Scientist: How does an antibody hold a site where exposed tyrosines and cysteines lie among charged side chains? It has to cover the rings while satisfying their polar neighbours.

The target is Arabidopsis thaliana Glutaredoxin-C1: MGSMFSGNRMSKEEMEVVVNKAKEIVSAYPVVVFSKTYCGYCQRVKQLLTQLGATFKVLELDEMSDGGEIQSALSEWTGQTTVPNVFIKGNHIGGCDRVMETNKQGKLVPLLTEAGAIADNSSQL

The starting antibody Fv is: VH: EVQLQQSGAELVKPGASVKISCKASGYTFTSYAMNWVKQSRGKSLEWIGYILPSNGYTNYNQRFKGKATLTVDKSSSTAYIQLNSLTSEDSAVYYCARLDKSLGFGFDYWGQGTSVTVSS VL: DIVMTQTTSSLSASLGDRVTISCRASQDVYEFLNWYQQKPDGTVKLLLYYTNKLASGVPSRFSGSGSGTDYSLTISNLEPEDIATYYCQQGIDESYTFGGGTKLEIK

Colleague: All structures and binding effects here are predicted, not measured. Numbering runs sequentially along each chain, without an antibody scheme. The heavy chain surrounds target Tyr38 and reaches Asp62, while the light chain meets target Gly40 and Tyr41.

Scientist: Light-chain Phe32 rests against target Gln43. After F32Y, how well does the antibody bind?

Colleague: Better, by prediction, so this becomes the parent sequence. Tyr32 keeps that contact, hydrogen-bonds to target Gln43 and touches Arg44, while light-chain Tyr30 reaches target Cys96. The added hydroxyl probably suits this polar rim.

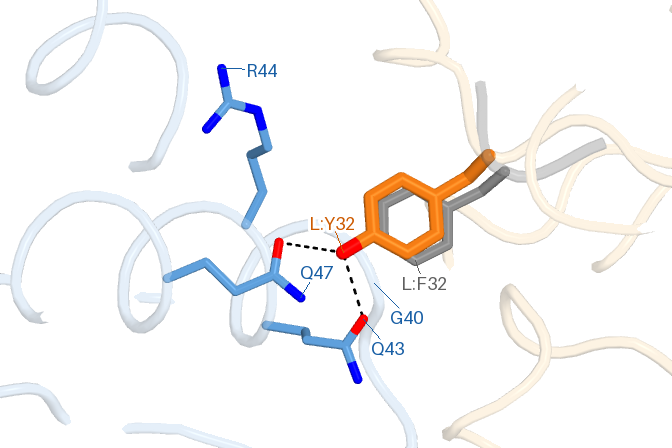
Light-chain F32Y beside target Gln43 and Arg44, with the old side chain gray, the new one orange and target residues blue. Each close-up shows one of several predicted models, with close polar atoms joined by dashes; a bond that most other predictions lack is treated as absent in the text.

Scientist: Heavy-chain Tyr50 touches target Tyr38, and light-chain Ile92 holds target Gly40 and Tyr41 through packing and backbone hydrogen bonds. With heavy-chain Y50N and light-chain I92H, would binding get stronger?

Colleague: No, it is predicted to weaken greatly, so the parent sequence stays. No reliable bound arrangement emerges. Lost nonpolar packing may matter, but neither swap can be singled out.

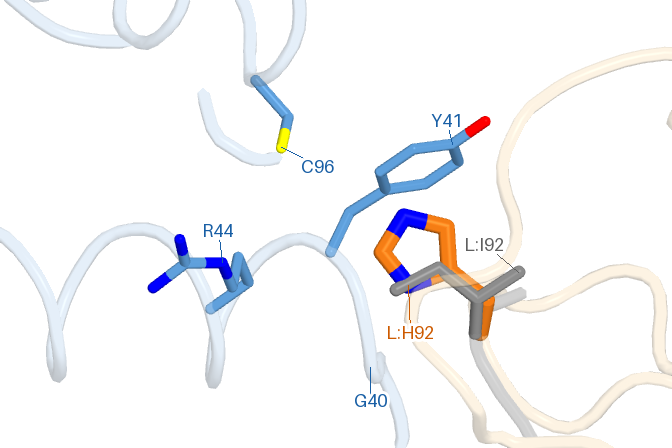
Light-chain I92H near target Gly40, Tyr41, Arg44 and Cys96.

Scientist: Heavy-chain Phe105 covers target Tyr38, Cys39, Gly40 and Gln43. Light-chain Tyr30 meets target Tyr41, Arg44, Cys96 and Met100. Is binding preserved, improved or reduced following heavy-chain F105E and light-chain Y30K?

Colleague: Greatly reduced in the prediction, and the variant is dropped. Its placement is uncertain, but charges plausibly make poor substitutes for rings that cover so much surface.

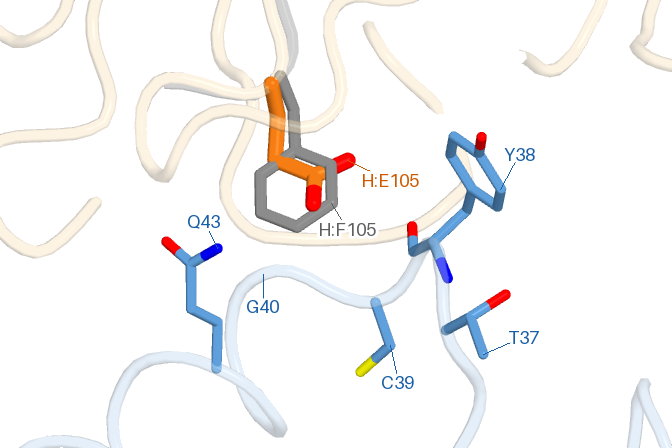
Heavy-chain F105E, overlaid on the parent's pose, near target Tyr38, Cys39, Gly40 and Gln43.

Scientist: Take heavy-chain Tyr50, against target Tyr38, and light-chain Tyr30 again. Does heavy-chain Y50L with light-chain Y30F strengthen or weaken the complex?

Colleague: It weakens the modelled complex and is not kept. Light-chain Phe30 retains target Tyr41 and Arg44 but loses Cys96 and Met100. Target Tyr38 touches heavy-chain Leu50 and trades heavy-chain Ala33 and Leu52 for Tyr57 and Asn59. The shorter reach of Phe30 may be responsible, though it isn't isolated.

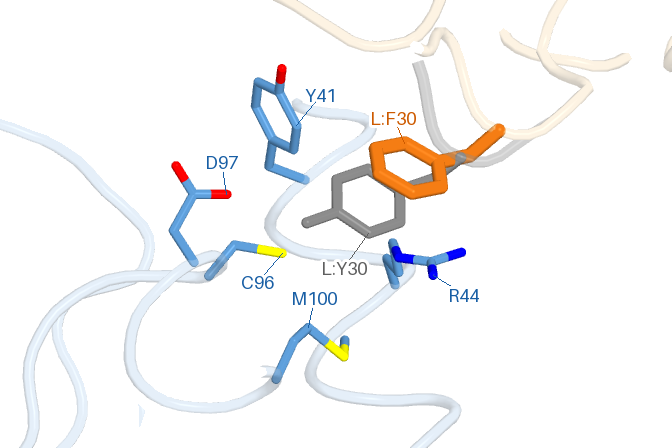
Light-chain Y30F among target Tyr41, Arg44, Cys96, Asp97 and Met100.

Scientist: Light-chain Glu94 touches target Cys39 and shares target Tyr38 with heavy-chain Tyr50. Could heavy-chain Y50F with light-chain E94Q cost some grip?

Colleague: No, the predicted grip is about the same, and the parent sequence stays. Both replacements keep those contacts, suggesting that neither the hydroxyl nor the charge is essential here.

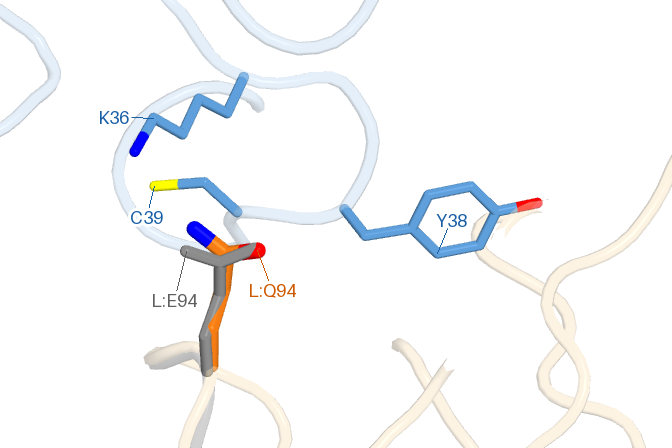
Light-chain E94Q beside target Lys36, Tyr38 and Cys39.

Scientist: Light-chain Asp28 only grazes target Tyr41. After D28W, how well does the antibody bind?

Colleague: About as well as before, by prediction, so the swap is not kept. Tryptophan also just brushes that tyrosine, probably leaving its large ring unused.

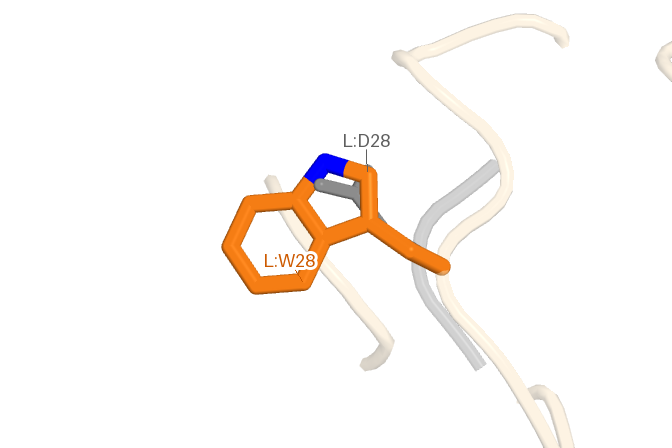
Light-chain D28W, with no target residue close enough to draw.

Scientist: Heavy-chain Tyr50 contacts target Tyr38, whereas light-chain Tyr50 has no consistent target partner. If both chains carried Y50L, would binding get stronger?

Colleague: Yes, predicted binding strengthens, and both swaps enter the parent sequence. Target Tyr38 touches heavy-chain Leu50 and hydrogen-bonds to heavy-chain Tyr57 and Asn59, leaving Ala33 and Leu52. The weaker variant with light-chain Y30F shows the same rearrangement, so these contacts alone don't explain the gain. Light-chain Leu50 still lacks a steady partner, so any contribution is probably indirect.

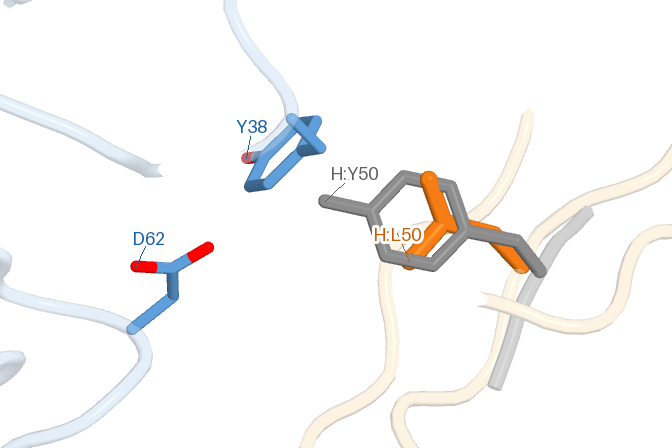
Heavy-chain Y50L near target Tyr38 and Asp62.

Scientist: Light-chain Asp93 lies against target Tyr41. Is binding preserved, improved or reduced following D93I?

Colleague: Predicted binding is sharply reduced, so Asp93 stays. Isoleucine still touches target Tyr41, while target Tyr38 shifts from heavy-chain Leu50 and Tyr57 back to Ala33 and Leu52. That hardly explains so large a loss. Perhaps aspartate supports the loop's shape.

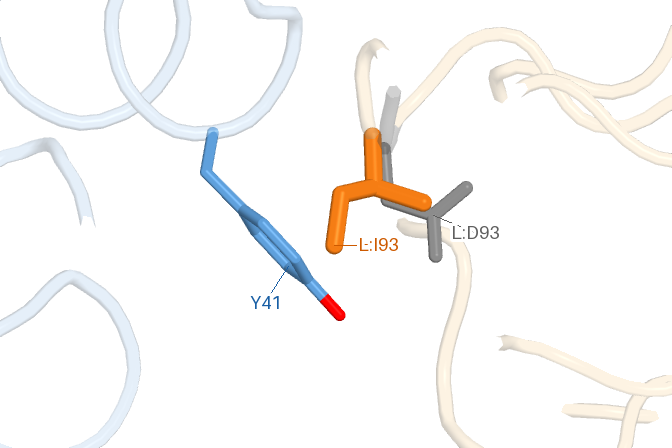
Light-chain D93I beside target Tyr41.

Scientist: Heavy-chain Leu52 now touches target Asp62, and heavy-chain Phe105 covers target Tyr38 through Gly40, plus Gln43. Does L52H/F105M strengthen or weaken the complex?

Colleague: It strengthens the modelled complex and becomes the parent sequence. Met105 covers the same patch. His52 meets target Tyr38, which gains heavy-chain Ala33 and Leu99 while leaving Leu50 and Tyr57. Histidine may seat that ring well, and flexible methionine may fit more closely, but their effects cannot be separated.

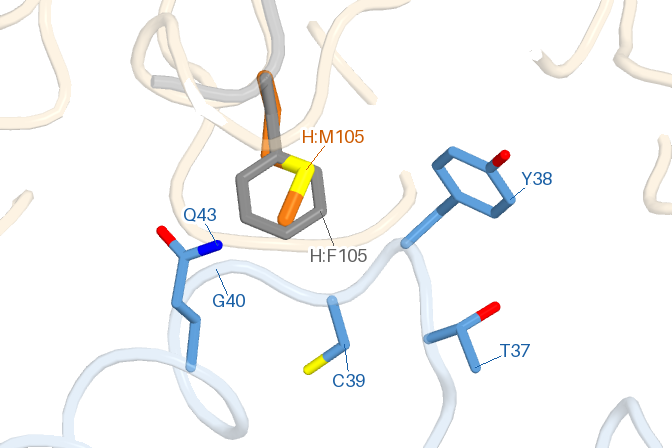
Heavy-chain F105M near target Tyr38, Cys39, Gly40 and Gln43.

Scientist: With heavy-chain Met105 on that patch and light-chain Ile92 on target Gly40 and Tyr41, could heavy-chain M105F with light-chain I92L cost some grip?

Colleague: Yes, the predicted grip loosens greatly, and neither swap is kept. Both positions retain their contacts, but light-chain Tyr30 loses target Tyr41, Cys96 and a hydrogen bond to Asp97. A change of shape at either position may displace it.

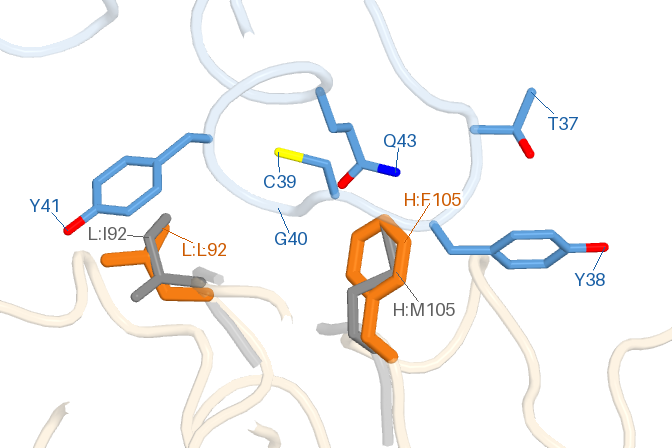
Heavy-chain M105F and light-chain I92L around target Tyr38, Cys39, Gly40, Tyr41 and Gln43.

Scientist: Light-chain Ile92 pairs its backbone with target Gly40 and Tyr41. After I92W alone, how well does the antibody bind?

Colleague: Far less well, by prediction, so Ile92 stays. No dependable binding geometry emerges. The indole is probably too bulky where the backbones approach so closely.

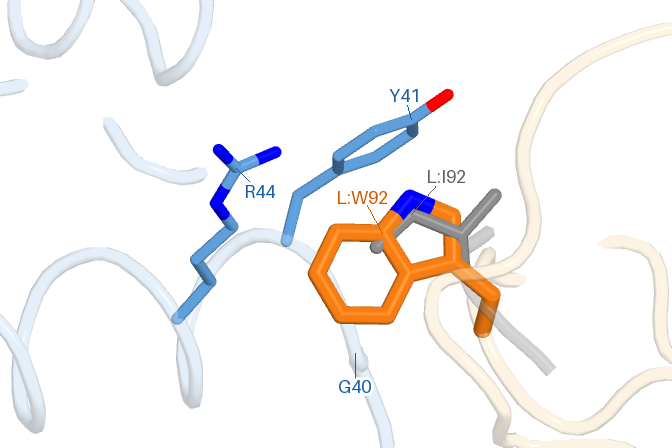
Light-chain I92W near target Gly40, Tyr41 and Arg44.

Scientist: Heavy-chain Met105 spans target Tyr38 through Gly40 and Gln43. If the antibody carried M105Y, would binding get stronger?

Colleague: No, it is expected to weaken, so Met105 stays. Tyrosine keeps the packing and adds hydrogen bonds to target Gln43 and the backbone of Thr37 and Cys39. Heavy-chain Lys101 also reaches target Thr37. Those bonds may not repay the cost of fitting a rigid ring and stripping water from polar groups.

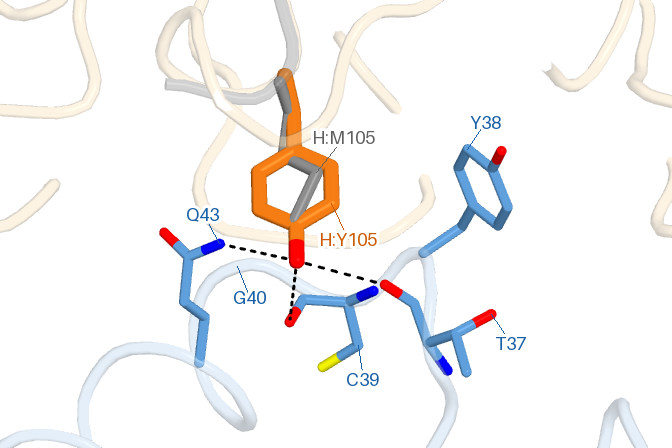
Heavy-chain M105Y beside target Thr37, Tyr38, Cys39, Gly40 and Gln43.

Scientist: Light-chain Asp28 scarcely reaches target Tyr41. Is binding preserved, improved or reduced following D28I?

Colleague: Roughly preserved in the prediction, leaving the parent sequence unchanged. Isoleucine makes the same marginal contact as tryptophan, so this side chain probably lies too far out to matter.

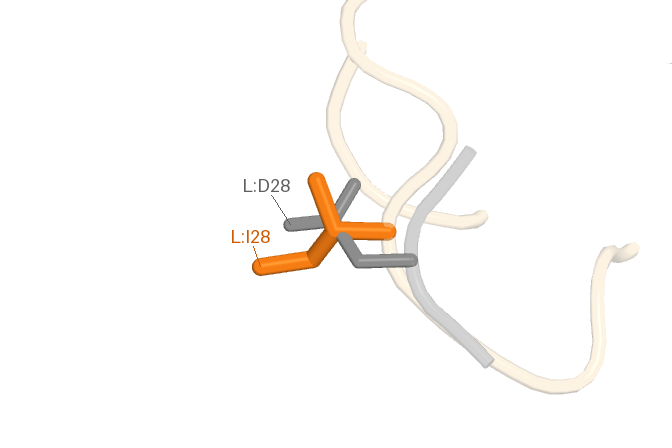
Light-chain D28I, with no target residue near enough to show.

Scientist: At light-chain Ile92, against target Gly40 and Tyr41, does I92S strengthen or weaken the complex?

Colleague: Neither appreciably, by prediction, so the parent sequence stays. Serine loses packing against target Gly40 but keeps the backbone bonds and the Tyr41 contact. Light-chain Glu94 loses target Cys39. Other light-chain residues may compensate: Ile2 touches target Tyr41, while the Asp28 and Gly91 backbones hydrogen-bond to target Tyr41 and Gly40, respectively.

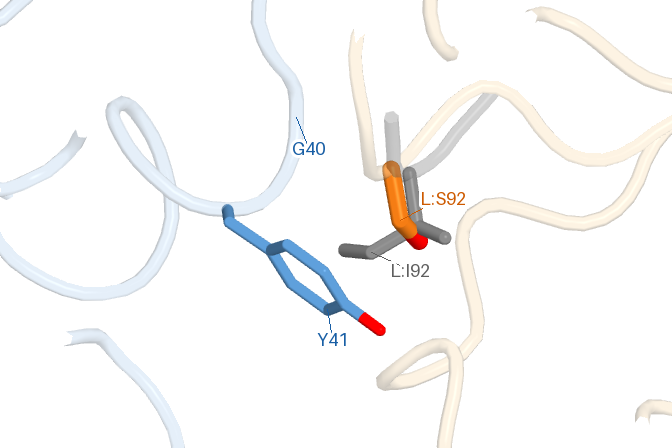
Light-chain I92S beside target Gly40 and Tyr41.

Scientist: Which design comes out best overall?

Colleague: The one with heavy-chain Y50L/L52H/F105M and light-chain F32Y/Y50L. It is predicted to bind far better than the start, with a confidently modelled interface.

Its sequence is: VH: EVQLQQSGAELVKPGASVKISCKASGYTFTSYAMNWVKQSRGKSLEWIGLIHPSNGYTNYNQRFKGKATLTVDKSSSTAYIQLNSLTSEDSAVYYCARLDKSLGMGFDYWGQGTSVTVSS VL: DIVMTQTTSSLSASLGDRVTISCRASQDVYEYLNWYQQKPDGTVKLLLYLTNKLASGVPSRFSGSGSGTDYSLTISNLEPEDIATYYCQQGIDESYTFGGGTKLEIK

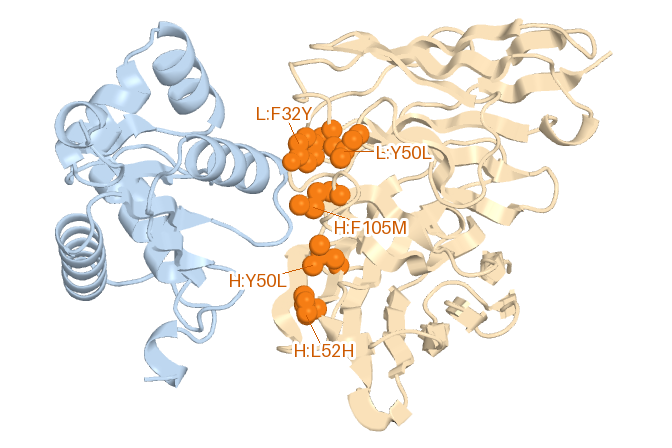
The final complex, with the target pale blue, the antibody pale orange and side chains changed from the start as orange spheres.

Scientist: What does this target want from a binder?

Colleague: The predictions favor enclosing target Tyr38 with heavy-chain Ala33, His52, Leu99, Lys101 and Met105, with flexible methionine preferred to tyrosine at 105. Leucines at position 50 of both chains are favored as a pair.

On the light chain, they favor tyrosines that combine packing with hydrogen bonds: Tyr32 at target Gln43, and Tyr30 spanning target Tyr41 and Asp97. Light-chain position 92 should keep its backbone paired with target Gly40 and Tyr41, for which isoleucine or serine serves.

They disfavor tryptophan at light-chain 92, isoleucine in place of light-chain Asp93, and glutamate at heavy-chain 105 combined with lysine at light-chain 30. Hydrophobic bulk at peripheral light-chain 28 brings no predicted gain.